Design review of a minibinder against ribonuclease VapC

A tryptophan marks this site on the ribonuclease VapC from Actinomycetes, sharing a helix with an arginine and a methionine beside a loop phenylalanine. The binder was a helical protein of 67 residues. All structures and outcomes here were computed, and none was tested by experiment.

Target sequence: MSYLVDTNVISELRKTRPSHHVMTWYDHAGDAELFFSVLTLAELRVWEHRLRLRDERAADSLRSWLARMIEFDHRLLPVTREICELWARMNVPDRLPIIDGFLAATARYHGLTVVTGNVKDFARTGVPVLDPFAPR

Starting binder: DDDLDFVQAALIFGSKREVNEAARAVLREAFGIDVPDDTRFTFAERRAIFESSPEAARIARRVFRER

Computed backbone of the complex, before any changes:
């Protein structure tokens, strides 16, 4: 079983003191591998640019870390035509938030479980979803 | 530090086999601590080991590049 992690889960695991629940989930996931979408990378880059407005040193640190993260390129999943087709179907009859819809479509295409604190945003997509911040 | 940034990313996206091998290598080479070859660590333990010094981060990254 493998996971598609969102921006918030990645940010949490990067913290000096991550949530005990998130660390416990990560340790109990066994040999499961974590994947991330190119759109999650885009969100982290937006976060870097916003951070640079207030704290250039922190933004440089985040940029450097992101450069190392993309060296794990087998974990980085692109938005493909097939994923766009799934996304389109998921947005009918009701629209999804754009990024969440693509994460759901990416997870569906690759047979992954979405790992996010925002489980309600994925409820009607039918993809497996796990909240690593929740008590266990 | 480039090595530190790498090990922080590896803690999340590296395989469990690789991160545990790297942690064992750091203990042996930087601290002189001999551990069984099948020793496993928690996320928090691996992080503490990798972030203990620039030498620790360098050793851990080397193990990833050799595998």
């Amino acid at each position: 079983m493998s996971y598609l992690v969102d921006t918030n889960v990645i940010s949490e695991l990067r913290k000096t003191r991550p949530s005990h629940h998130v660390m416990t989930w990560y340790d109990h996931a066994g040999d499961a591998e974590l994947f991330f979408s190119v759109l999650t990378l885009a969100e982290l880059r937006v976060w870097e640019h916003r951070l640079r407005l207030r704290d250039e040193r922190a933004a440089d640190s985040l940029r450097s870390w992101l450069a190392r993260m993309i060296e794990f390129d087998h974990r980085l999943l692109p938005v493909t035509r097939e994923i766009c087709e799934l996304w389109a179907r998921m947005n009918v009859p009701d629209r999804l938030p754009i990024i969440d819809g693509f994460l759901a479509a990416t997870a569906r295409y690759h047979g992954l479980t979405v790992v996010t604190g925002n489980v309600k945003d994925f409820a009607r997509t039918g993809v497996p979803v796990l909240d690593p911040f929740a008590p266990r | 530090d480039d090595d530190l940034d790498f090990v922080q990313a590896a803690l999340i996206f590296g395989s469990k086999r690789e991160v545990n091998e790297a942690a064992r290598a750091v203990l042996r080479e930087a601290f002189g601590i001999d551990v069984p070859d099948d020793t496993r660590f928690t996320f928090a333990e691996r992080r503490a080991i990798f972030e203990s010094s620039p030498e620790a981060a360098r050793i851990a990254r080397r193990v990833f590049r050799e595998r």

The binder's first helix lay along target Trp65, Arg68, Met69 and Phe72, while its third helix met target Met23, Tyr26 and Asp27. Each variant was made from the working design, the best found up to that point, and compared with it.

1. When Phe43→Leu was introduced into the starting design, predicted binding declined. In the binder's third helix, Phe43 had rested against target Leu13, Met23 and Tyr26. Leucine kept Tyr26 and a backbone hydrogen bond to target Asp27 but lost Leu13 and Met23, suggesting that it was too small to span this hydrophobic patch.

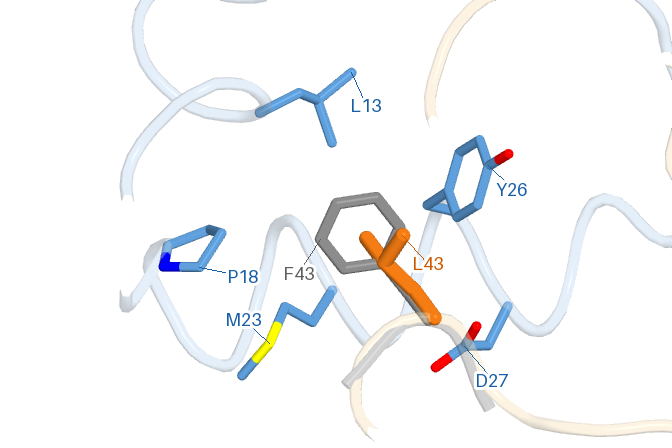
Phe43→Leu, with the old side chain in gray, the new one in orange, and target residues including Leu13, Met23 and Tyr26 in blue. These views use one predicted model apiece and draw its polar contacts as dashes; the text counts only contacts that most of the models share.

2. Following Asp5→Glu + Phe6→Glu, the modeled complex was less stable. In the first helix, Glu5 hydrogen-bonded to target Ser61 instead of Ser64 and lost contact with target Trp65 and Arg68. Glu6 gave up the ring's contact with target Phe72 and formed a salt bridge to Arg68, while binder Asp2 lost its own. The pair apparently traded nonpolar contact for a relocated salt bridge.

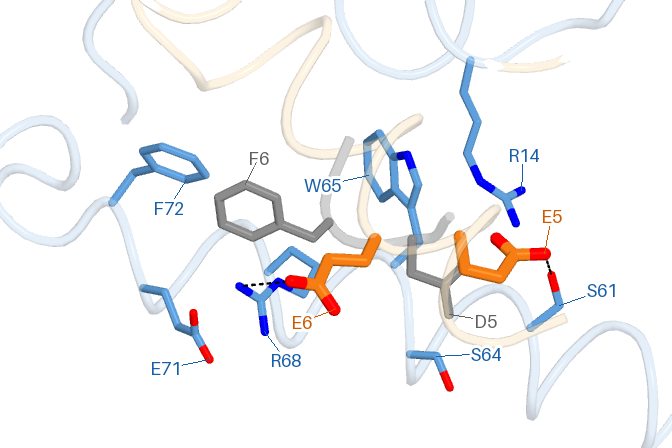
Asp5→Glu + Phe6→Glu with target Ser61, Ser64, Trp65, Arg68 and Phe72.

3. The predicted affinity of the Phe64→Leu variant, set against the working design, came out ahead. Phe64, in the fourth helix, had touched target Phe72, whereas leucine made no lasting contact with the target. Binder Phe13, however, now reached target Val5. The smaller residue may have let the first helix settle better, though the contacts did not establish this. Leu64 was carried forward.

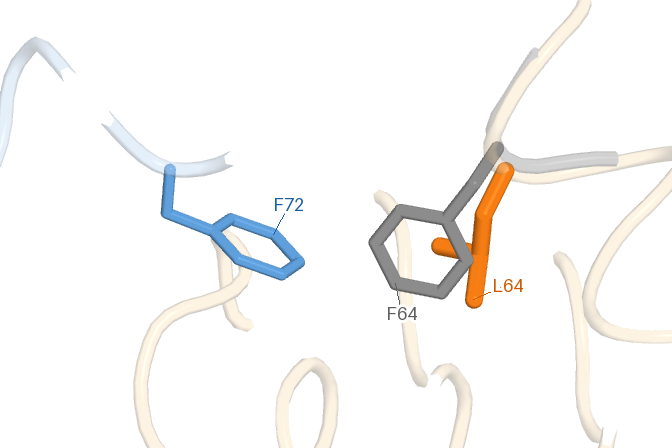
Phe64→Leu beside target Phe72.

4. When Phe13→Val was modeled, the complex was destabilized. From the end of the first helix, Phe13 had filled a pocket lined by target Val5, Ile10, Leu34, Phe36, Met69, Phe72 and Arg75. Valine retained only Phe36, Met69 and Phe72, and the backbone hydrogen bond to Arg75 disappeared. New contacts from binder Phe6, Gln8 and Ile12 seemingly could not make up for an underfilled pocket.

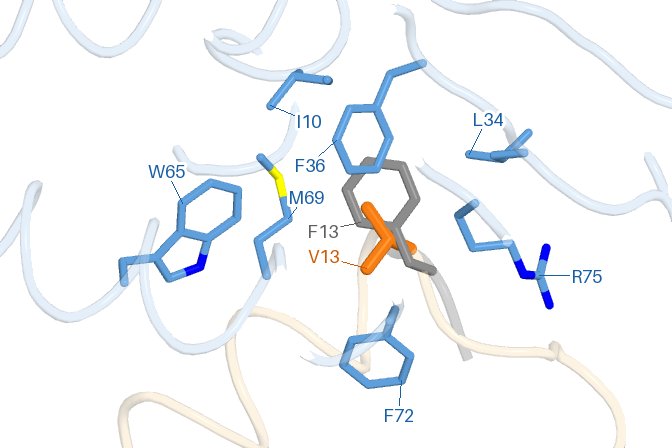
Phe13→Val with target Ile10, Leu34, Phe36, Met69, Phe72 and Arg75.

5. For Phe13→Tyr + Arg61→Met, the computed verdict was strongly destabilizing. Tyrosine kept the pocket contacts except target Val5. Methionine removed a fourth-helix positive charge near target Arg68, but binder Arg65 then approached that arginine, and binder Asp2 lost its salt bridge to it. Burying a hydroxyl among hydrophobic side chains could have been costly, although neither replacement was tested alone.

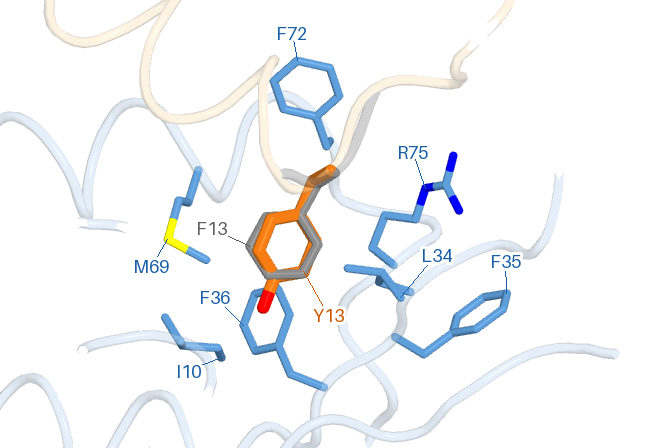
Phe13→Tyr with target Ile10, Leu34, Phe36, Met69, Phe72 and Arg75.

6. Bearing Phe13→Lys, the binder was predicted to hold the target far less strongly. No reliable bound arrangement emerged, so the lysine's contacts could not be read. A positive charge was presumably a poor substitute for the ring in a largely nonpolar pocket bordered by target Arg75.

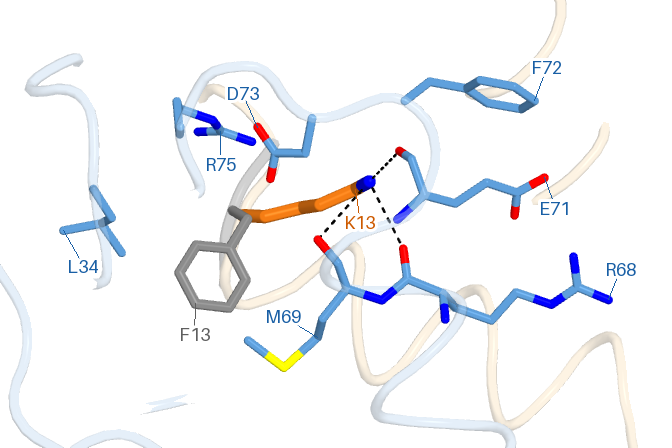
Phe13→Lys with target Leu34, Met69, Phe72 and Arg75.

7. When Phe43→His was introduced into the working design, predicted binding weakened. Histidine preserved the contacts with target Met23, Tyr26 and Asp27 but, like leucine, missed target Leu13. Binder Arg47 also lost its hydrogen bond to the backbone of target Lys15. A smaller, more polar ring appeared to cover this patch less well than phenylalanine.

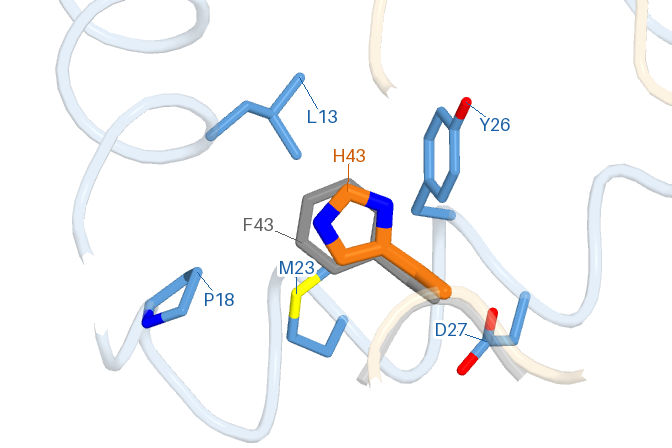
Phe43→His with target Leu13, Met23, Tyr26 and Asp27.

8. Following Ala44→Tyr, the complex was computed to be less stable. The third-helix alanine had only grazed target Met23. Tyrosine leaned on Met23 and target Pro18 and hydrogen-bonded to the proline's backbone, but neighboring binder Phe43 lost target Leu13. The added bulk may have shifted Phe43, costing more than the new contacts returned.

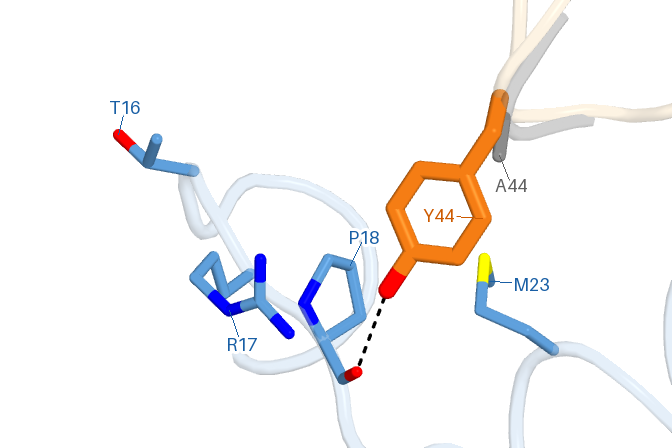
Ala44→Tyr with target Pro18 and Met23.

9. The predicted affinity of the Phe13→Leu variant fell behind that of the working design. Unlike valine, leucine kept the backbone hydrogen bond to target Arg75. Its side chain still reached only target Phe36, Met69 and Phe72, leaving Val5, Ile10 and Leu34 behind. Hydrophobic character alone seemed insufficient without the ring's size and shape.

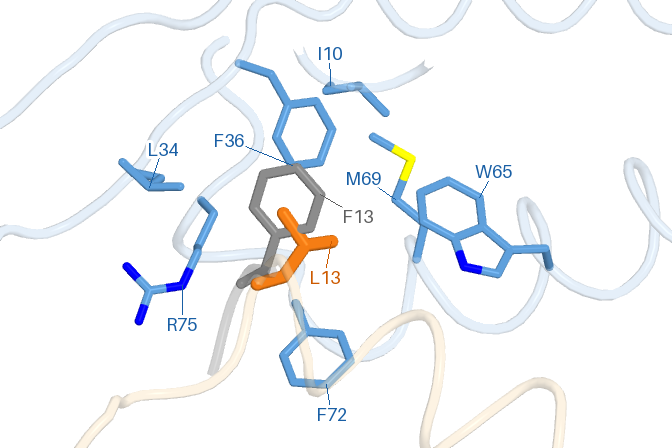
Phe13→Leu with target Ile10, Leu34, Phe36, Met69, Phe72 and Arg75.

10. When Asp5→Glu + Phe6→Ile was modeled, the complex was greatly destabilized. Glu5 again turned to target Ser61 and left target Trp65 and Arg68. Isoleucine touched Arg68 but not target Phe72, and binder Ala9 lost target Met69 and Phe72. The first helix appeared less well seated. Because both variants at position 6 also carried Glu5, the two positions' effects could not be separated.

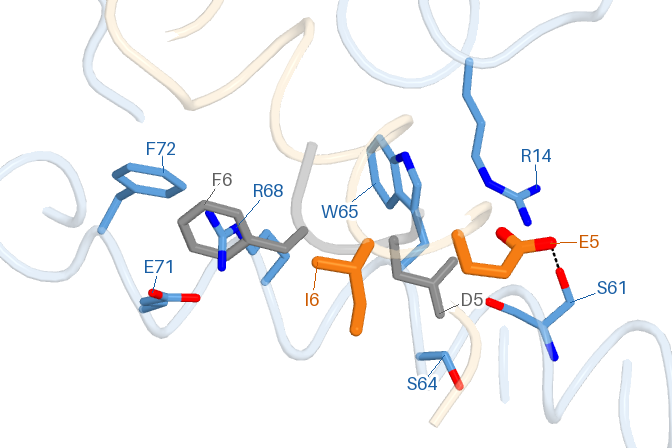
Asp5→Glu + Phe6→Ile with target Ser61, Ser64, Trp65, Arg68 and Phe72.

11. For Arg65→His, the computed verdict was roughly neutral. The fourth-helix arginine had formed a salt bridge with target Glu71, which histidine only brushed. Binder Arg61 took up a salt bridge to the same glutamate, plausibly compensating. The working design kept Arg65.

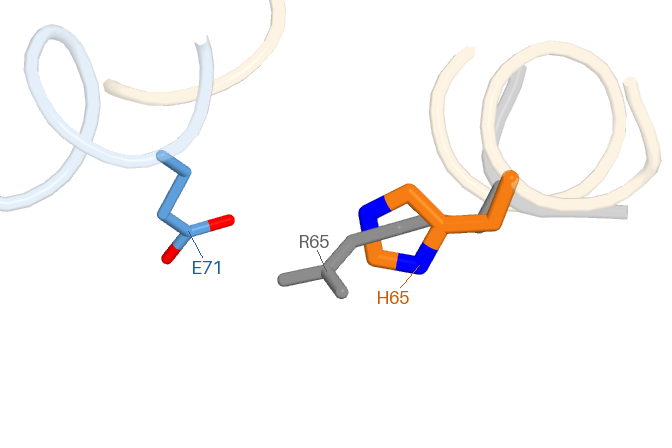
Arg65→His beside target Glu71.

12. Bearing Asp2→Glu + Gly14→Ala, the binder was predicted to hold the target more strongly. Near the start of the first helix, the longer Glu2 kept the salt bridge to target Arg68 and also lay against its side chain. Ala14, in the loop after that helix, skimmed target Tyr26, Phe72 and Arg75 as glycine had. Binder Phe6 gained target Glu71, while binder Phe13 lost target Val5. Both replacements were carried forward, their separate contributions unresolved by this variant.

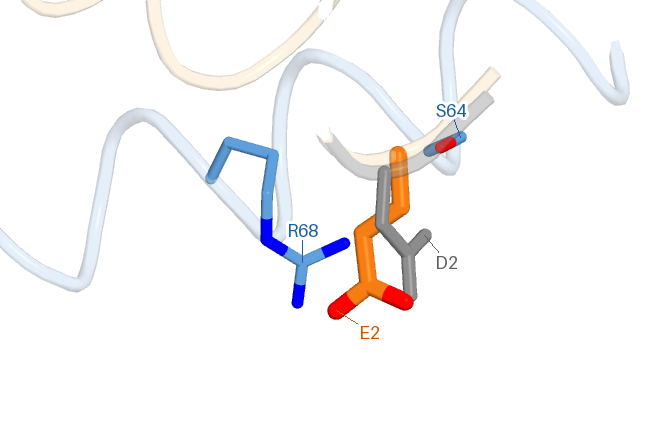
Asp2→Glu with target Ser64 and Arg68.

13. When Glu2→Gln + Phe43→Leu was introduced, predicted binding declined. Uncharged glutamine lost the salt bridge to target Arg68 and made only glancing contact with it. Leu43 again lost target Leu13 and Met23. Since that replacement had been unfavorable alone, the decline could not be assigned to the missing charge.

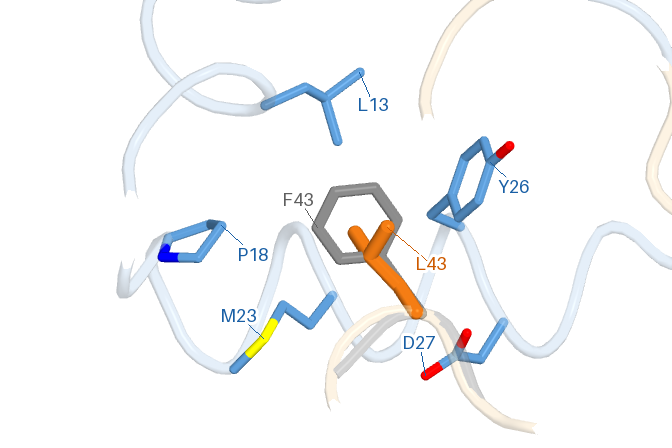
Phe43→Leu with target Leu13, Met23, Tyr26 and Asp27.

14. Following Glu2→Asp, the modeled complex was about equally stable. Aspartate kept both the salt bridge and the side-chain contact with target Arg68, so either acid appeared to serve. This reversal pointed to Ala14 as the likelier source of the gain in variant 12, perhaps because alanine restricts a loop more than glycine does. Glu2 stayed in the working design.

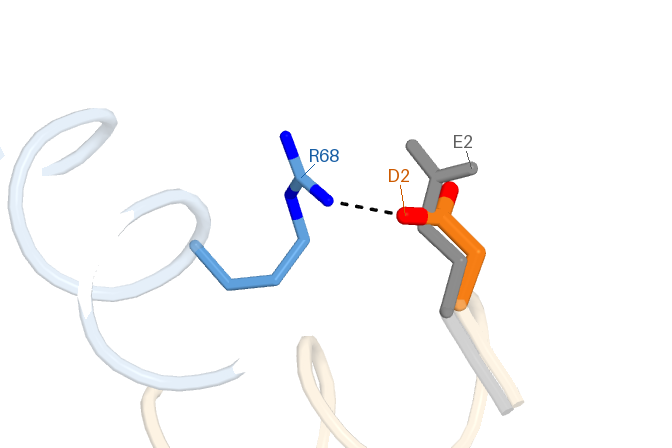
Glu2→Asp beside target Arg68.

15. The predicted affinity of the Asp34→Pro variant came out about even with the working design. Neither residue at this binder loop position made sustained contact with the target, which probably explained why losing a charge and stiffening the backbone mattered little. Asp34 was retained.

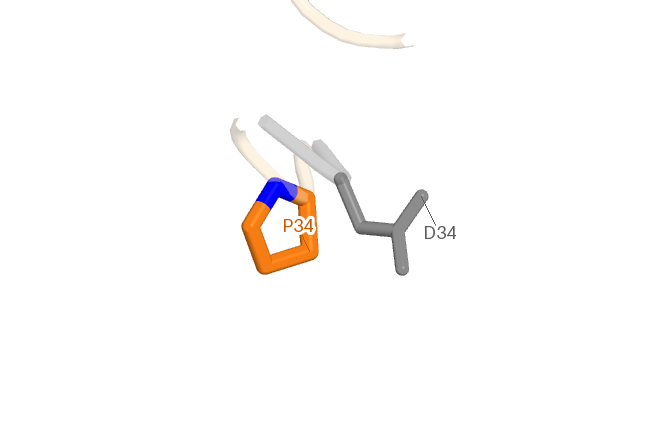
Asp34→Pro, with no target residue near enough to be drawn.

16. When Arg46→Leu was modeled, the complex was stabilized. The third-helix arginine had lightly touched target Tyr26 and Asp27, and leucine grazed only Tyr26. Binder Phe13 regained target Val5, while binder Lys16 lost some contact with target Gly30. Leucine may have supported the binder's own packing, but these small shifts did not clearly explain the gain. Leu46 was carried forward.

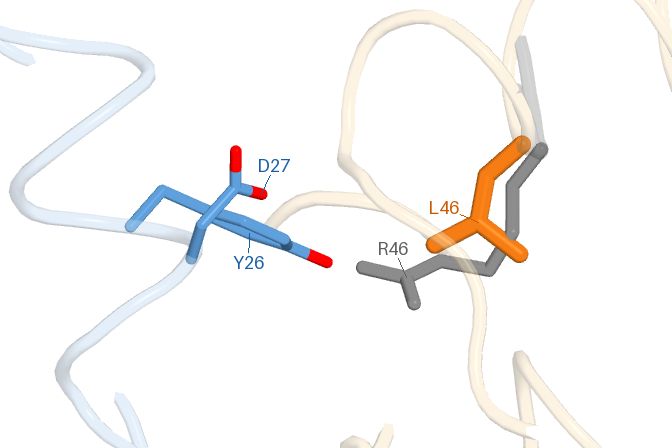
Arg46→Leu with target Tyr26 and Asp27.

17. For Ile12→Asp, the computed verdict was strongly destabilizing. In the first helix, Ile12 had nestled against target Leu13 and Trp65. With aspartate, no dependable placement of the binder was found. The likely cause was a short, charged side chain facing a nonpolar surface, where shedding water is costly.

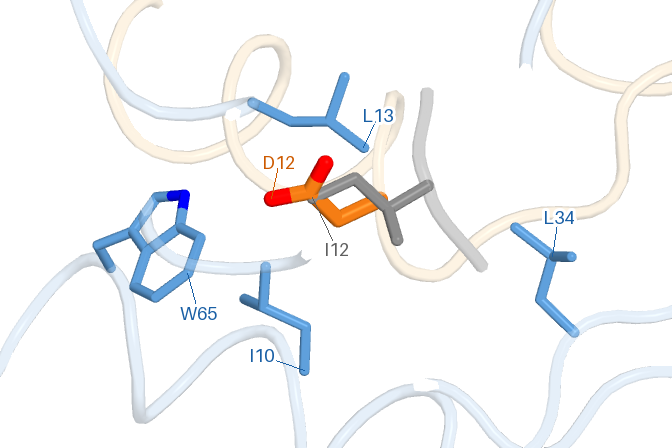
Ile12→Asp with target Ile10, Leu13, Leu34 and Trp65.

18. Bearing Ala30→Val + Asp34→Pro, the binder was predicted to hold the target with essentially unchanged strength. Position 30, in the second helix, stayed clear of the target before and after, as did loop position 34. Binder Glu2 came near the similarly charged target Glu71 without evident cost. Neither replacement was adopted.

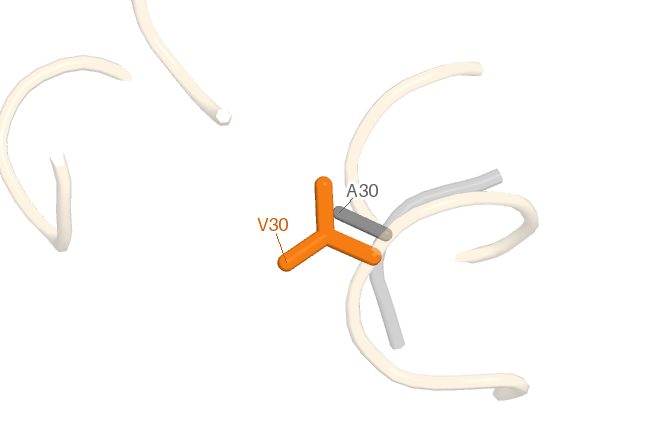
Ala30→Val, with no target residue within drawing range.

19. When Ile12→Ala + Ala14→Leu was introduced, predicted binding fell sharply. Ala12 kept target Trp65 but lost target Leu13, while Leu14 pressed against target Phe72. Binder Glu2 lost its salt bridge and contact with target Arg68, and binder Asp5 loosened from target Ser64. Despite new contacts from binder Phe13, Phe43 and Arg47, removing bulk at one position and adding it at the other may have tilted the first helix. Neither replacement was isolated.

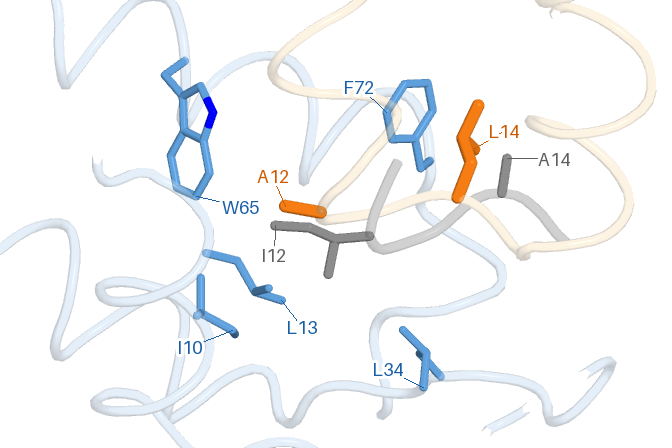
Ile12→Ala + Ala14→Leu with target Leu13, Trp65 and Phe72.

The best design overall was variant 16, carrying Asp2→Glu + Gly14→Ala + Arg46→Leu + Phe64→Leu. Its predicted binding was far better than that of the starting design, and its interface was modeled with confidence.

Final binder: DEDLDFVQAALIFASKREVNEAARAVLREAFGIDVPDDTRFTFAELRAIFESSPEAARIARRVLRER

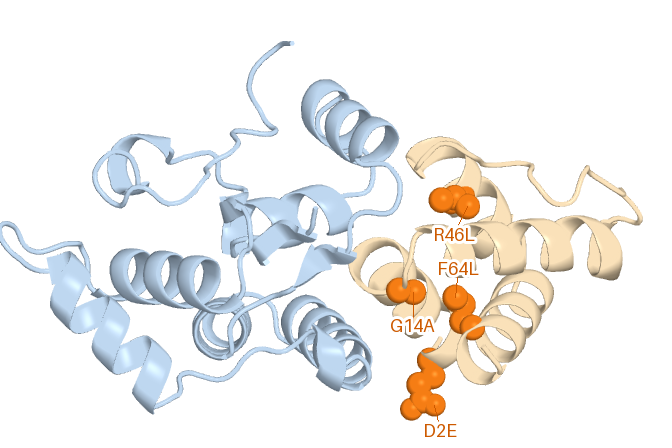
The whole final complex, with the target in pale blue, the binder in pale orange, and side chains that differ from the start as orange spheres.

Against this target, the predictions favored an interface carried by three hydrophobic binder residues. Phenylalanine at position 13 filled the pocket around target Leu34, Phe36, Met69 and Phe72. Isoleucine at 12 bridged target Leu13 and Trp65, and phenylalanine at 43 spanned target Leu13, Met23 and Tyr26. Binder Asp5 and Phe6 were best kept as a pair along the surface from target Ser64 to Phe72, and either acid at binder position 2 suited target Arg68. Around the rim, the final model paired binder Lys16 with the backbone of target Tyr26 and Gly30, binder Arg40 with target Asp31, and binder Arg65 with target Glu71, although Arg65 proved replaceable.

The predicted gains came beside the anchors, at positions with little direct target contact, where alanine at binder position 14 and leucine at 46 and 64 were favored. Binder positions 30 and 34 tolerated the replacements tried. The predictions argued against charge at binder positions 12 and 13, smaller side chains at 13 and 43, a bulky ring at 44, and shrinking 12 while enlarging 14.